Researcher: The target is a Nudix hydrolase domain-containing protein, with this sequence: MRYRACSLCIIKRGESILLEQFPEEDGIITFRPVGGTIEYGEDSKSAVIREVKEEINIDIIEPKLIGIIEHIFPWYGEIGHEYDFIYEASFSRMDNYNKNEFEGIEGEKKFIAVWKNLDDFEENLQYKLVPDGLYEMLTSGQISDIKHINTKDLLAFKGA

The starting minibinder is: RNRLLRLVESSDDPGLKEAYARYREARSASGYAGSPPFDNELSELRRQAFRDLREAAERVEARQ

A model of the two together, with the target as the first chain:
């Protein structure tokens, strides 16, 4: 059993944020900030810079940690445990704010990142923003502590 | 507001209201960390609840 750690980058254009769009599954479309795994021996700030460059070939500046979300959840007979470090940053080049879509690669998978307003997640029941806790962090403006989300036993209660 | 949400808000159908409440509960259940794949037992429950909500909405629309 392992801990996982991930760095995610919030980049804003007006009221919208840049989000990786995942393939539709059962009518639901999942969105997440660009980012990825923090490697062993790598700090979370270096990881967010590296991941954005690797995935969408964009340089970011002034990365600022705005929160951490700890997730503990069921994972097919095991327990998942992940820390998501949430950074806010800007594009180094201002002309990148003019793009409406960003082509990306994560491993061997291609993806598109798009601008979404946070209100889209209230207006569209089929849209899901991940990780859990991120929507509240971005809309409340009051995330100064680590957010702890633990659902590892939720299925035992529902299954009973 | 999208079409599904508007239907839920305007309808008095008990089956649709129940399906919406179940979906909202499943949607709020945590289990979606930032690392894919996002599949786990909780996400499967949410996907089933969304399918049920769409089916209930289709039944309501068919009666109108």
């Amino acid at each position: 059993m392992r801990y996982r750690a991930c760095s995610l980058c919030i980049i804003k254009r007006g009221e919208s944020i840049l989000l990786e769009q995942f393939p539709e599954e059962d009518g639901i479309i999942t969105f997440r900030p660009v980012g990825g795994t923090i490697e062993y021996g790598e700090d979370s700030k270096s990881a967010v810079i590296r991941e954005v460059k690797e995935e969408i070939n964009i340089d970011i500046i002034e990365p600022k940690l705005i929160g951490i979300i700890e997730h503990i959840f069921p994972w097919y007979g095991e327990i998942g445990h992940e820390y998501d470090f949430i950074y806010e940053a800007s594009f180094s080049r201002m002309d990148n704010y003019n793009k409406n879509e960003f082509e990306g690669i994560e491993g061997e998978k291609k993806f598109i990142a798009v601008w979404k307003n946070l209100d889209d997640f209230e207006e569209n029941l089929q849209y899901k923003l991940v990780p859990d806790g991120l929507y509240e962090m971005l809309t409340s403006g009051q995330i100064s502590d680590i957010k702890h989300i633990n659902t590892k036993d939720l299925l035992a209660f529902k299954g009973a | 507001r999208n079409r599904l949400l508007r239907l839920v808000e305007s309808s008095d159908d008990p089956g649709l209201k129940e399906a919406y409440a179940r979906y909202r509960e499943a949607r709020s259940a945590s289990g979606y960390a930032g690392s894919p794949p996002f599949d786990n037992e909780l996400s499967e429950l949410r996907r089933q609840a969304f399918r049920d909500l769409r089916e209930a909405a289709e039944r309501v629309e068919a009666r109108q």

Modeller: Every structure and every effect on binding discussed here is computed, not measured.

Researcher: The first design is N40S. The binder's N40, in a loop, rests against target W75 and makes a backbone hydrogen bond to Y76. What happens?

Modeller: Predicted binding is weaker, so the starting sequence remains the working design. Serine still meets W75, but the bond to Y76 goes. Binder D39 bonds to Y76 instead, apparently without making up the difference.

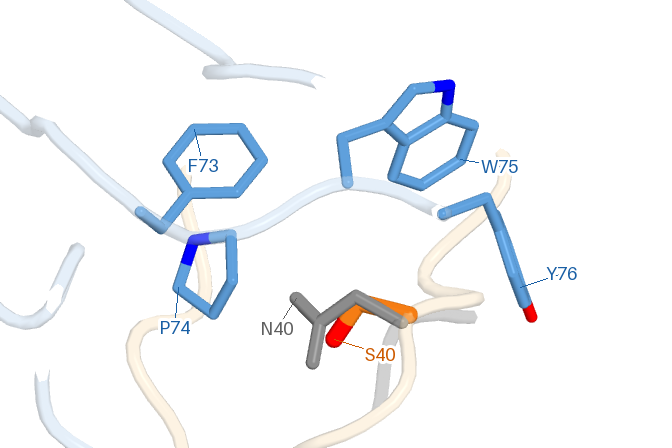
N40S beside target W75 and Y76, with the old side chain in gray, the new one in orange and target residues in blue. Throughout, dashed lines are the polar contacts of just the one model drawn; some don't hold up in repeat predictions, and the text doesn't count them.

Researcher: What about Y20R? That tyrosine, in the binder's second helix, lies against target L125.

Modeller: It brings a large predicted loss, and the binder can no longer be placed reliably on the target. A charged arginine is probably a poor substitute for an aromatic ring covering a leucine.

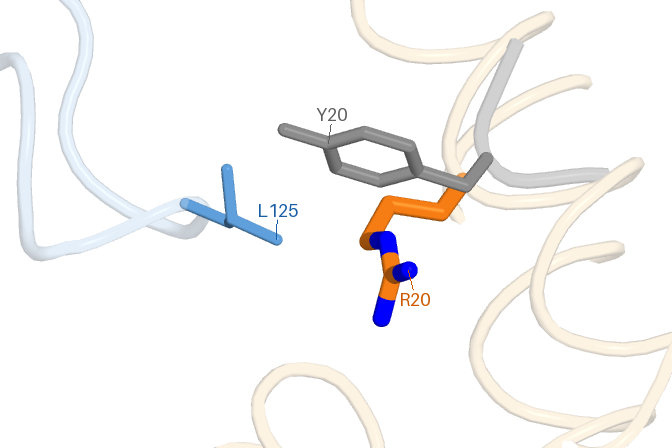
Y20R and target L125.

Researcher: And L4F/L5V/E25N? Both leucines of the binder's first helix touch target L125, and L5 also meets E123. Binder E25, in the second helix, only grazes target K158.

Modeller: That is computed to be strongly unfavorable, with no dependable bound structure. Reshaping both leucines may spoil the fit around L125, though the three substitutions cannot be separated.

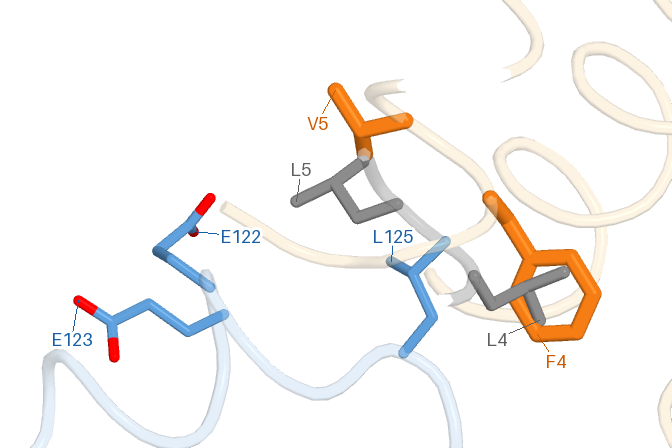
L4F and L5V with target E122, E123 and L125.

Researcher: F50, in the binder's third helix, contacts target G27, I28, L125 and Q126. How does F50L do?

Modeller: Predicted binding is much weaker, and the binder's position becomes uncertain. Leucine is hydrophobic too, so I infer that spanning these two stretches of the target takes a broad, flat ring.

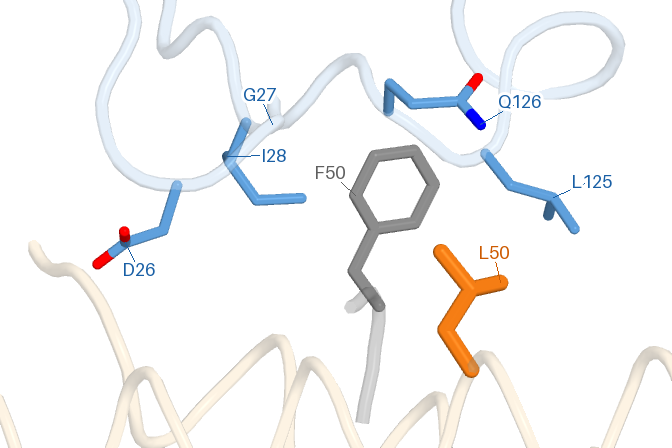
F50L among target G27, I28, L125 and Q126.

Researcher: Consider L5F/F38Y/L45R. Binder L5 touches target E123 and L125, F38 in the long loop sits against F22, T30 and V130, and L45 in the third helix meets L155.

Modeller: The predicted loss is large, and no trustworthy complex emerges. Extra bulk at position 5, a hydroxyl in a mostly nonpolar site or a charge beside L155 could each be responsible.

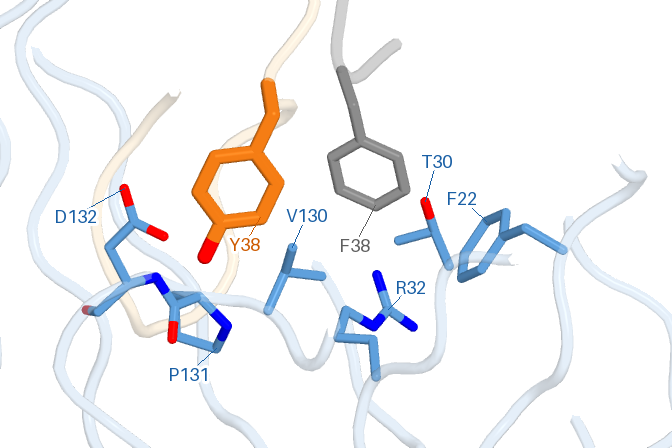
F38Y, overlaid on the earlier design's pose, near target F22, T30 and V130.

Researcher: What does A29H do? This alanine in the binder's loop only brushes target D132 and L154.

Modeller: It gives a predicted gain and becomes the working design. Histidine reaches far enough to lie against L154. The neighboring loop also adjusts: binder S30 and G31 gain backbone bonds to target D132, while Y32 gives up its own and moves from V130 to F73. Either the added contact or the adjustment could explain the benefit.

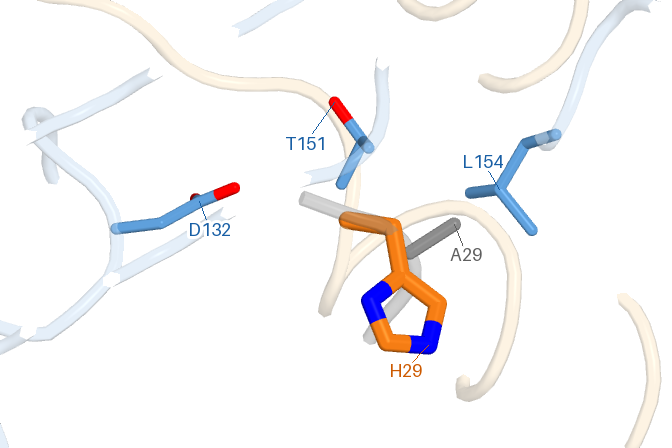
A29H with target D132, T151 and L154.

Researcher: On that background, E41I? The glutamate opens the binder's third helix, touching target W75, Y76 and L155 and hydrogen bonding to the backbone of Y76 and G77.

Modeller: The substitution is computed to be unfavorable and is dropped. Isoleucine touches P74 and L155, but loses the hydrogen bonds and the contact with W75 and Y76. Its branched shape may sit poorly between the helix start and this target turn.

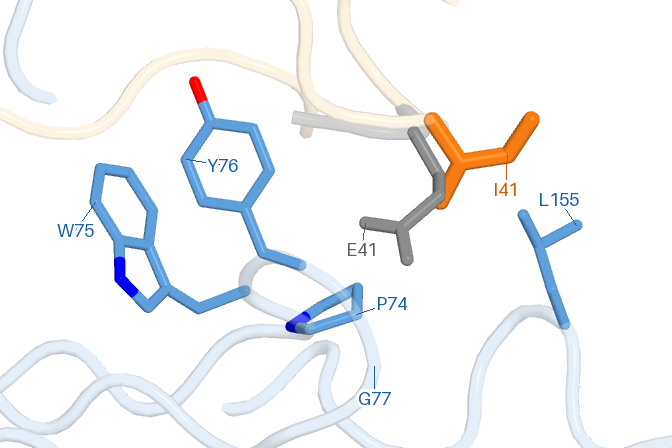
E41I beside target P74, W75, Y76, G77 and L155.

Researcher: How about G31T? This loop glycine of the binder bonds to target D132 through its backbone.

Modeller: Predicted binding is far weaker. Threonine adds contacts with target H71 and F73 and a hydrogen bond to T151, yet the backbone-to-backbone bond with D132 disappears, and binder Y32 leaves target W75. The loop probably needs glycine's small size or flexibility to settle here.

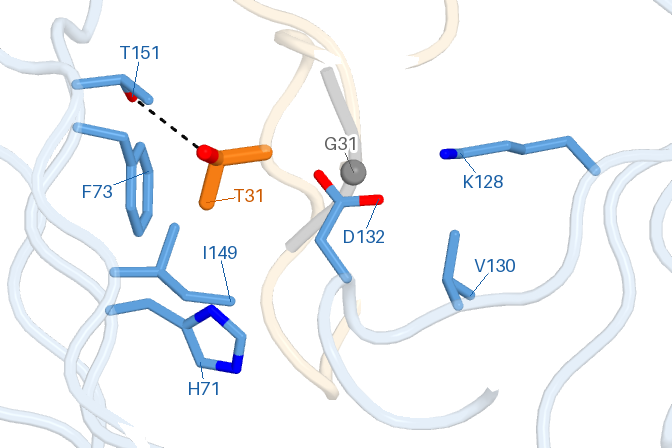
G31T among target H71, F73, D132 and T151.

Researcher: And L42K? That leucine in the binder's third helix nestles among target P74, T151, L154 and L155.

Modeller: There is a large predicted loss, with no reliable placement of the binder. Lysine would likely have to shed water from its charged tip to occupy this mostly nonpolar patch.

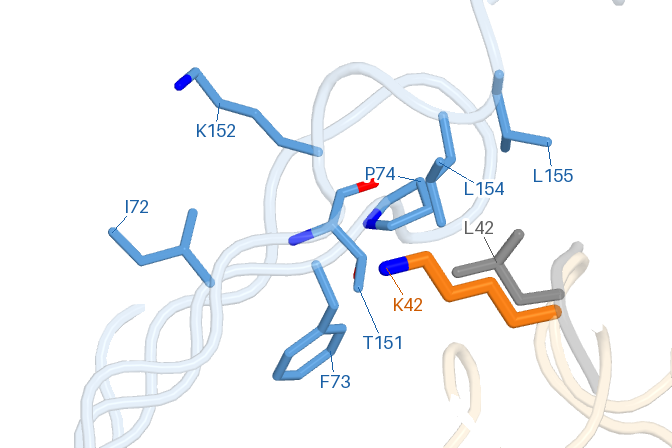
L42K, overlaid on the earlier design's pose, with target P74, T151, L154 and L155.

Researcher: Take N2T/R27K/S28A. Binder N2 hydrogen bonds to target E123 and Q126. In the second helix, R27 bonds with F121, Y127 and K128, while S28 skims D132.

Modeller: Predicted binding is essentially unchanged, so the working design stays. Threonine keeps the E123 bond and touches N124, but loses Q126. Lysine holds on to Y127 and K128 and swaps the backbone of F121 for that of L125, while alanine still skims D132. Similar contacts seem to stand in for those lost.

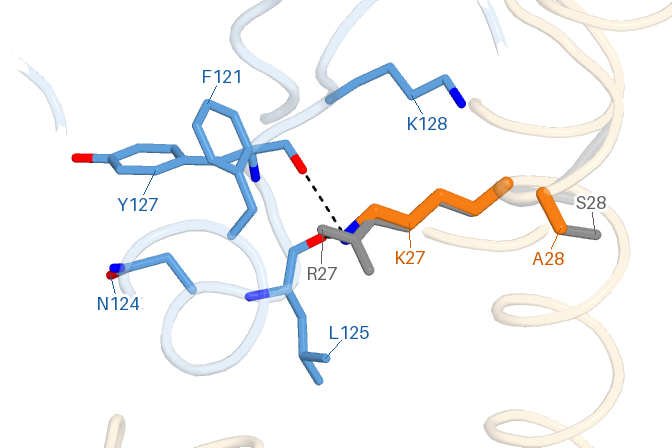
R27K and S28A near target F121, L125, Y127 and K128.

Researcher: What about S28A/S43A/R47N? Binder S28 is again just at the edge of target D132. In the third helix, S43 has no lasting contact, and R47 lies along target E25 and D26, forming salt bridges with them.

Modeller: The combination is computed to be strongly unfavorable. The alanines make little or no contact, asparagine hardly reaches D26, and several hydrogen bonds from the binder's loop vanish. I suspect the short side chain at 47 leaves the target's acidic loop uncovered, but that substitution is not isolated.

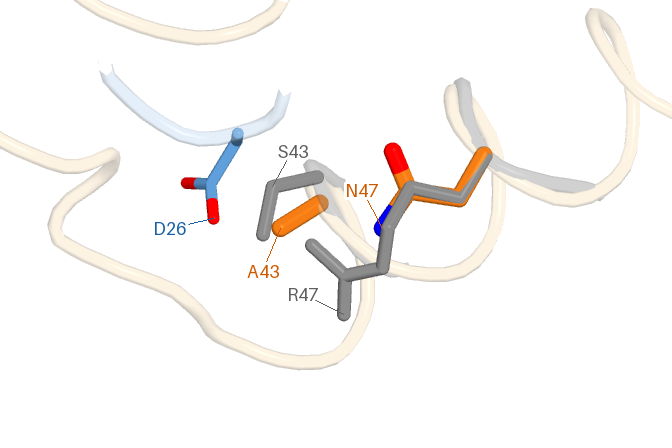
R47N and S43A with target D26, the earlier binder overlaid on the new pose.

Researcher: Then L5G/E41Q/R46T? Binder L5 touches target E123 and L125, and E41 engages W75 through G77 and L155. R46, in the third helix, contacts I28 and K128, whose positive charge it shares.

Modeller: Predicted binding is weaker, and these are not kept. Glycine scarcely meets L125, glutamine retains only Y76, and threonine just grazes I28. Contact thins at all three sites, which plausibly outweighs removing the repulsion with K128.

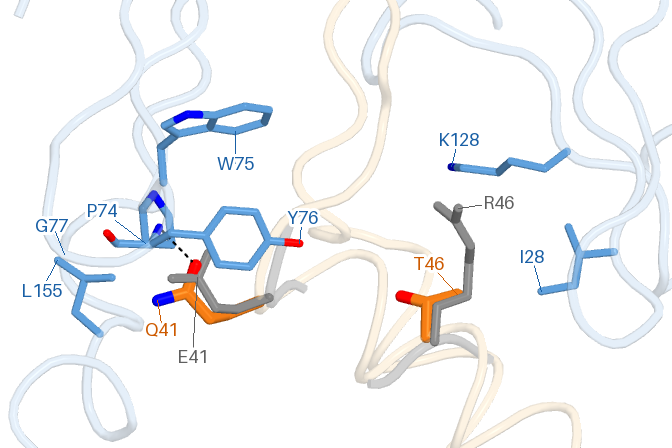
E41Q and R46T with target I28, Y76, K128 and L155.

Researcher: How does H29N/E41P/R46M fare? Binder H29 rests on target L154, E41 bonds to the backbone of Y76 and G77, and R46 lies against I28 and K128.

Modeller: It is a predicted gain, and the new working design. Asparagine touches L154 only lightly, while proline meets P74, Y76 and L155. Methionine keeps both I28 and K128 without a like charge. Binder Y32 also returns to target V130 and D132.

Proline often suits the start of a helix, and relieving repulsion could help, but no single substitution can take the credit. The glutamate's hydrogen bonds do appear dispensable in this combination.

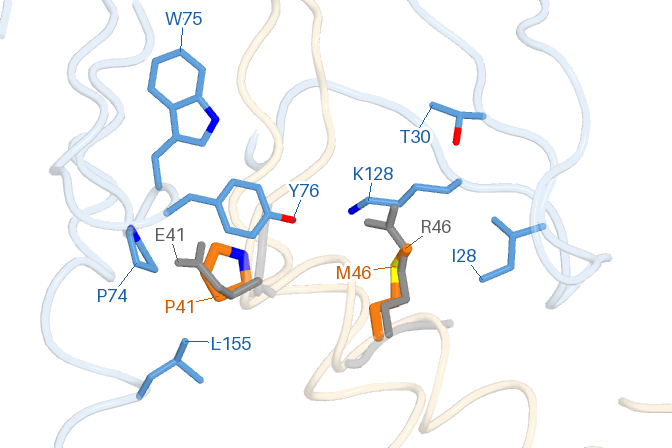
E41P and R46M with target I28, P74, Y76, K128 and L155.

Researcher: From there, S35E? The binder's loop serine bonds to target E82 through both backbone and side chain.

Modeller: The prediction is about level, so serine stays. Glutamate keeps the backbone bond to E82 and adds bonds to target R4 and T37. It also approaches the negative E106, which may cancel the benefit.

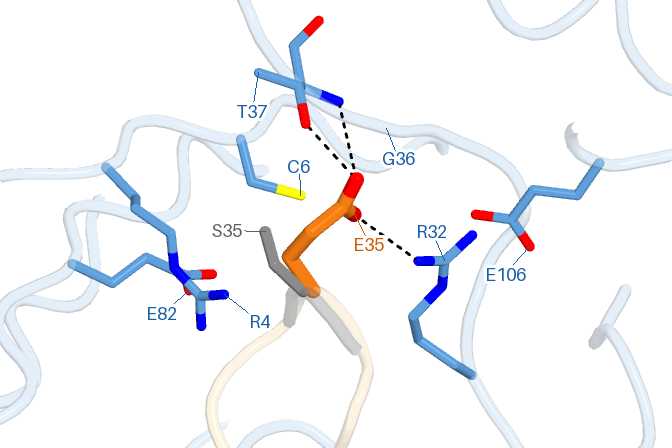
S35E among target R4, T37, E82 and E106.

Researcher: And R47F? The binder's arginine now lies along target E25 and D26, with a salt bridge to E25.

Modeller: Predicted binding hardly moves, and arginine is retained. Phenylalanine covers E25 and D26 and reaches I28. Broad contact can apparently replace the salt bridge, which suggests that size mattered more than charge in the asparagine design.

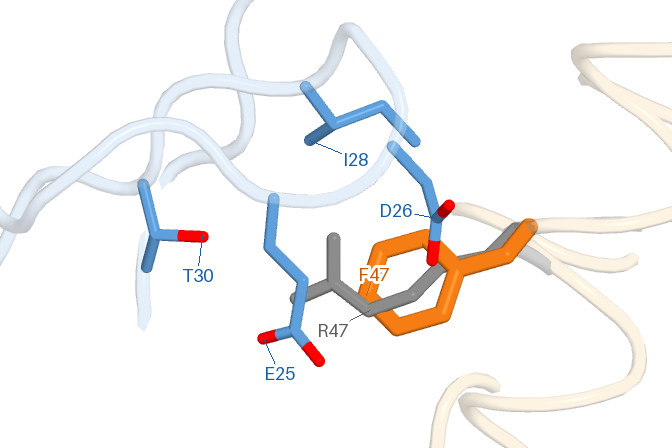
R47F beside target E25, D26 and I28.

Researcher: What of R24K? This arginine in the binder's second helix forms a salt bridge with target E122.

Modeller: It is computed to be roughly neutral and is not carried forward. Lysine makes no persistent contact with the target, so that salt bridge probably contributes little.

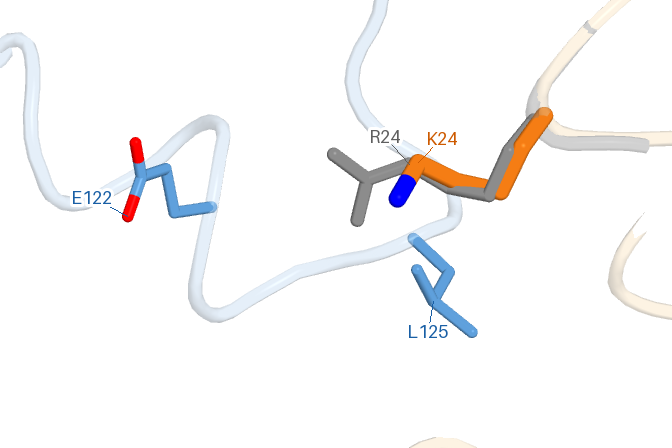
R24K with target E122 and L125.

Researcher: How about F50Y, where the binder's ring meets target G27, I28, L125 and Q126?

Modeller: There is no clear predicted change, and phenylalanine stays. Tyrosine touches the same residues. Given the result with leucine, the aromatic ring seems to be what counts, and the hydroxyl is merely tolerated.

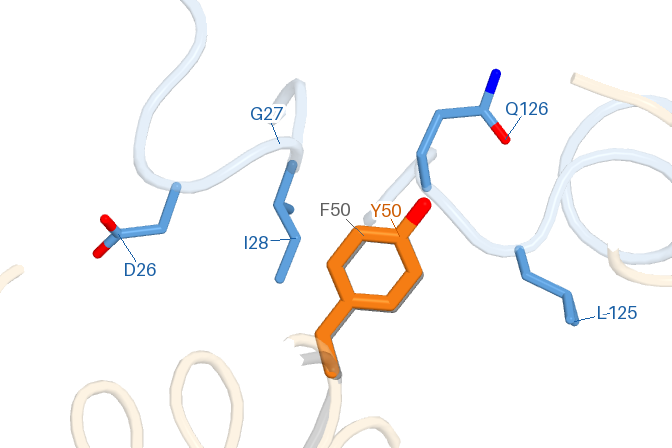
F50Y among target G27, I28, L125 and Q126.

Researcher: And Y32Q? This tyrosine in the binder's loop contacts target T30, K128 and V130, and its backbone bonds to that of D132.

Modeller: Predicted binding is stronger, so it joins the working design. Glutamine keeps V130 and the D132 bond while giving up T30 and K128. Meanwhile binder S30 bonds to target K128, P36 meets F22, and F38 meets target T30. A slimmer side chain may let its neighbors settle closer.

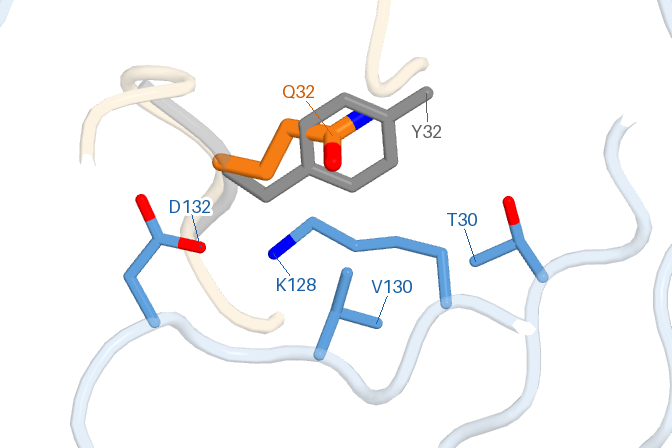
Y32Q with target T30, K128, V130 and D132.

Researcher: Which design is best overall?

Modeller: The one carrying A29N/Y32Q/E41P/R46M relative to the start, with a large predicted gain and a confidently modelled interface. Its sequence is: RNRLLRLVESSDDPGLKEAYARYREARSNSGQAGSPPFDNPLSELMRQAFRDLREAAERVEARQ

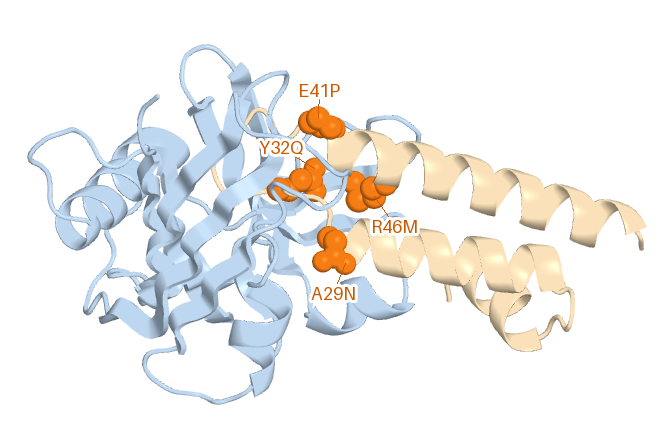
The whole final complex, with the target in pale blue, the binder in pale orange and the side chains that differ from the start as orange spheres.

Researcher: What does this target want from a binder?

Modeller: The predictions favor preserving the hydrophobic contacts: binder Y20 against target L125, an aromatic ring at 50 between I28 and L125, and leucine at 42 beside P74, L154 and L155. Binder L4, L5, F38 and L45 also look worth keeping, though they change only in combinations.

In the binder's loop, they favor glycine at 31 and glutamine at 32, with backbone bonds to target D132, and asparagine at 40 by Y76. Proline at 41 and methionine at 46 do well together with asparagine at 29. Position 47 accepts a large side chain, charged or aromatic, over target E25 and D26, while the salt bridge from 24 appears optional.

They argue against putting a positive charge at 20 or 42, shrinking the ring at 50, or introducing threonine at 31 or isoleucine at 41. Extra contacts alone do not ensure stronger predicted binding, particularly when they come at the expense of the loop's backbone bonds.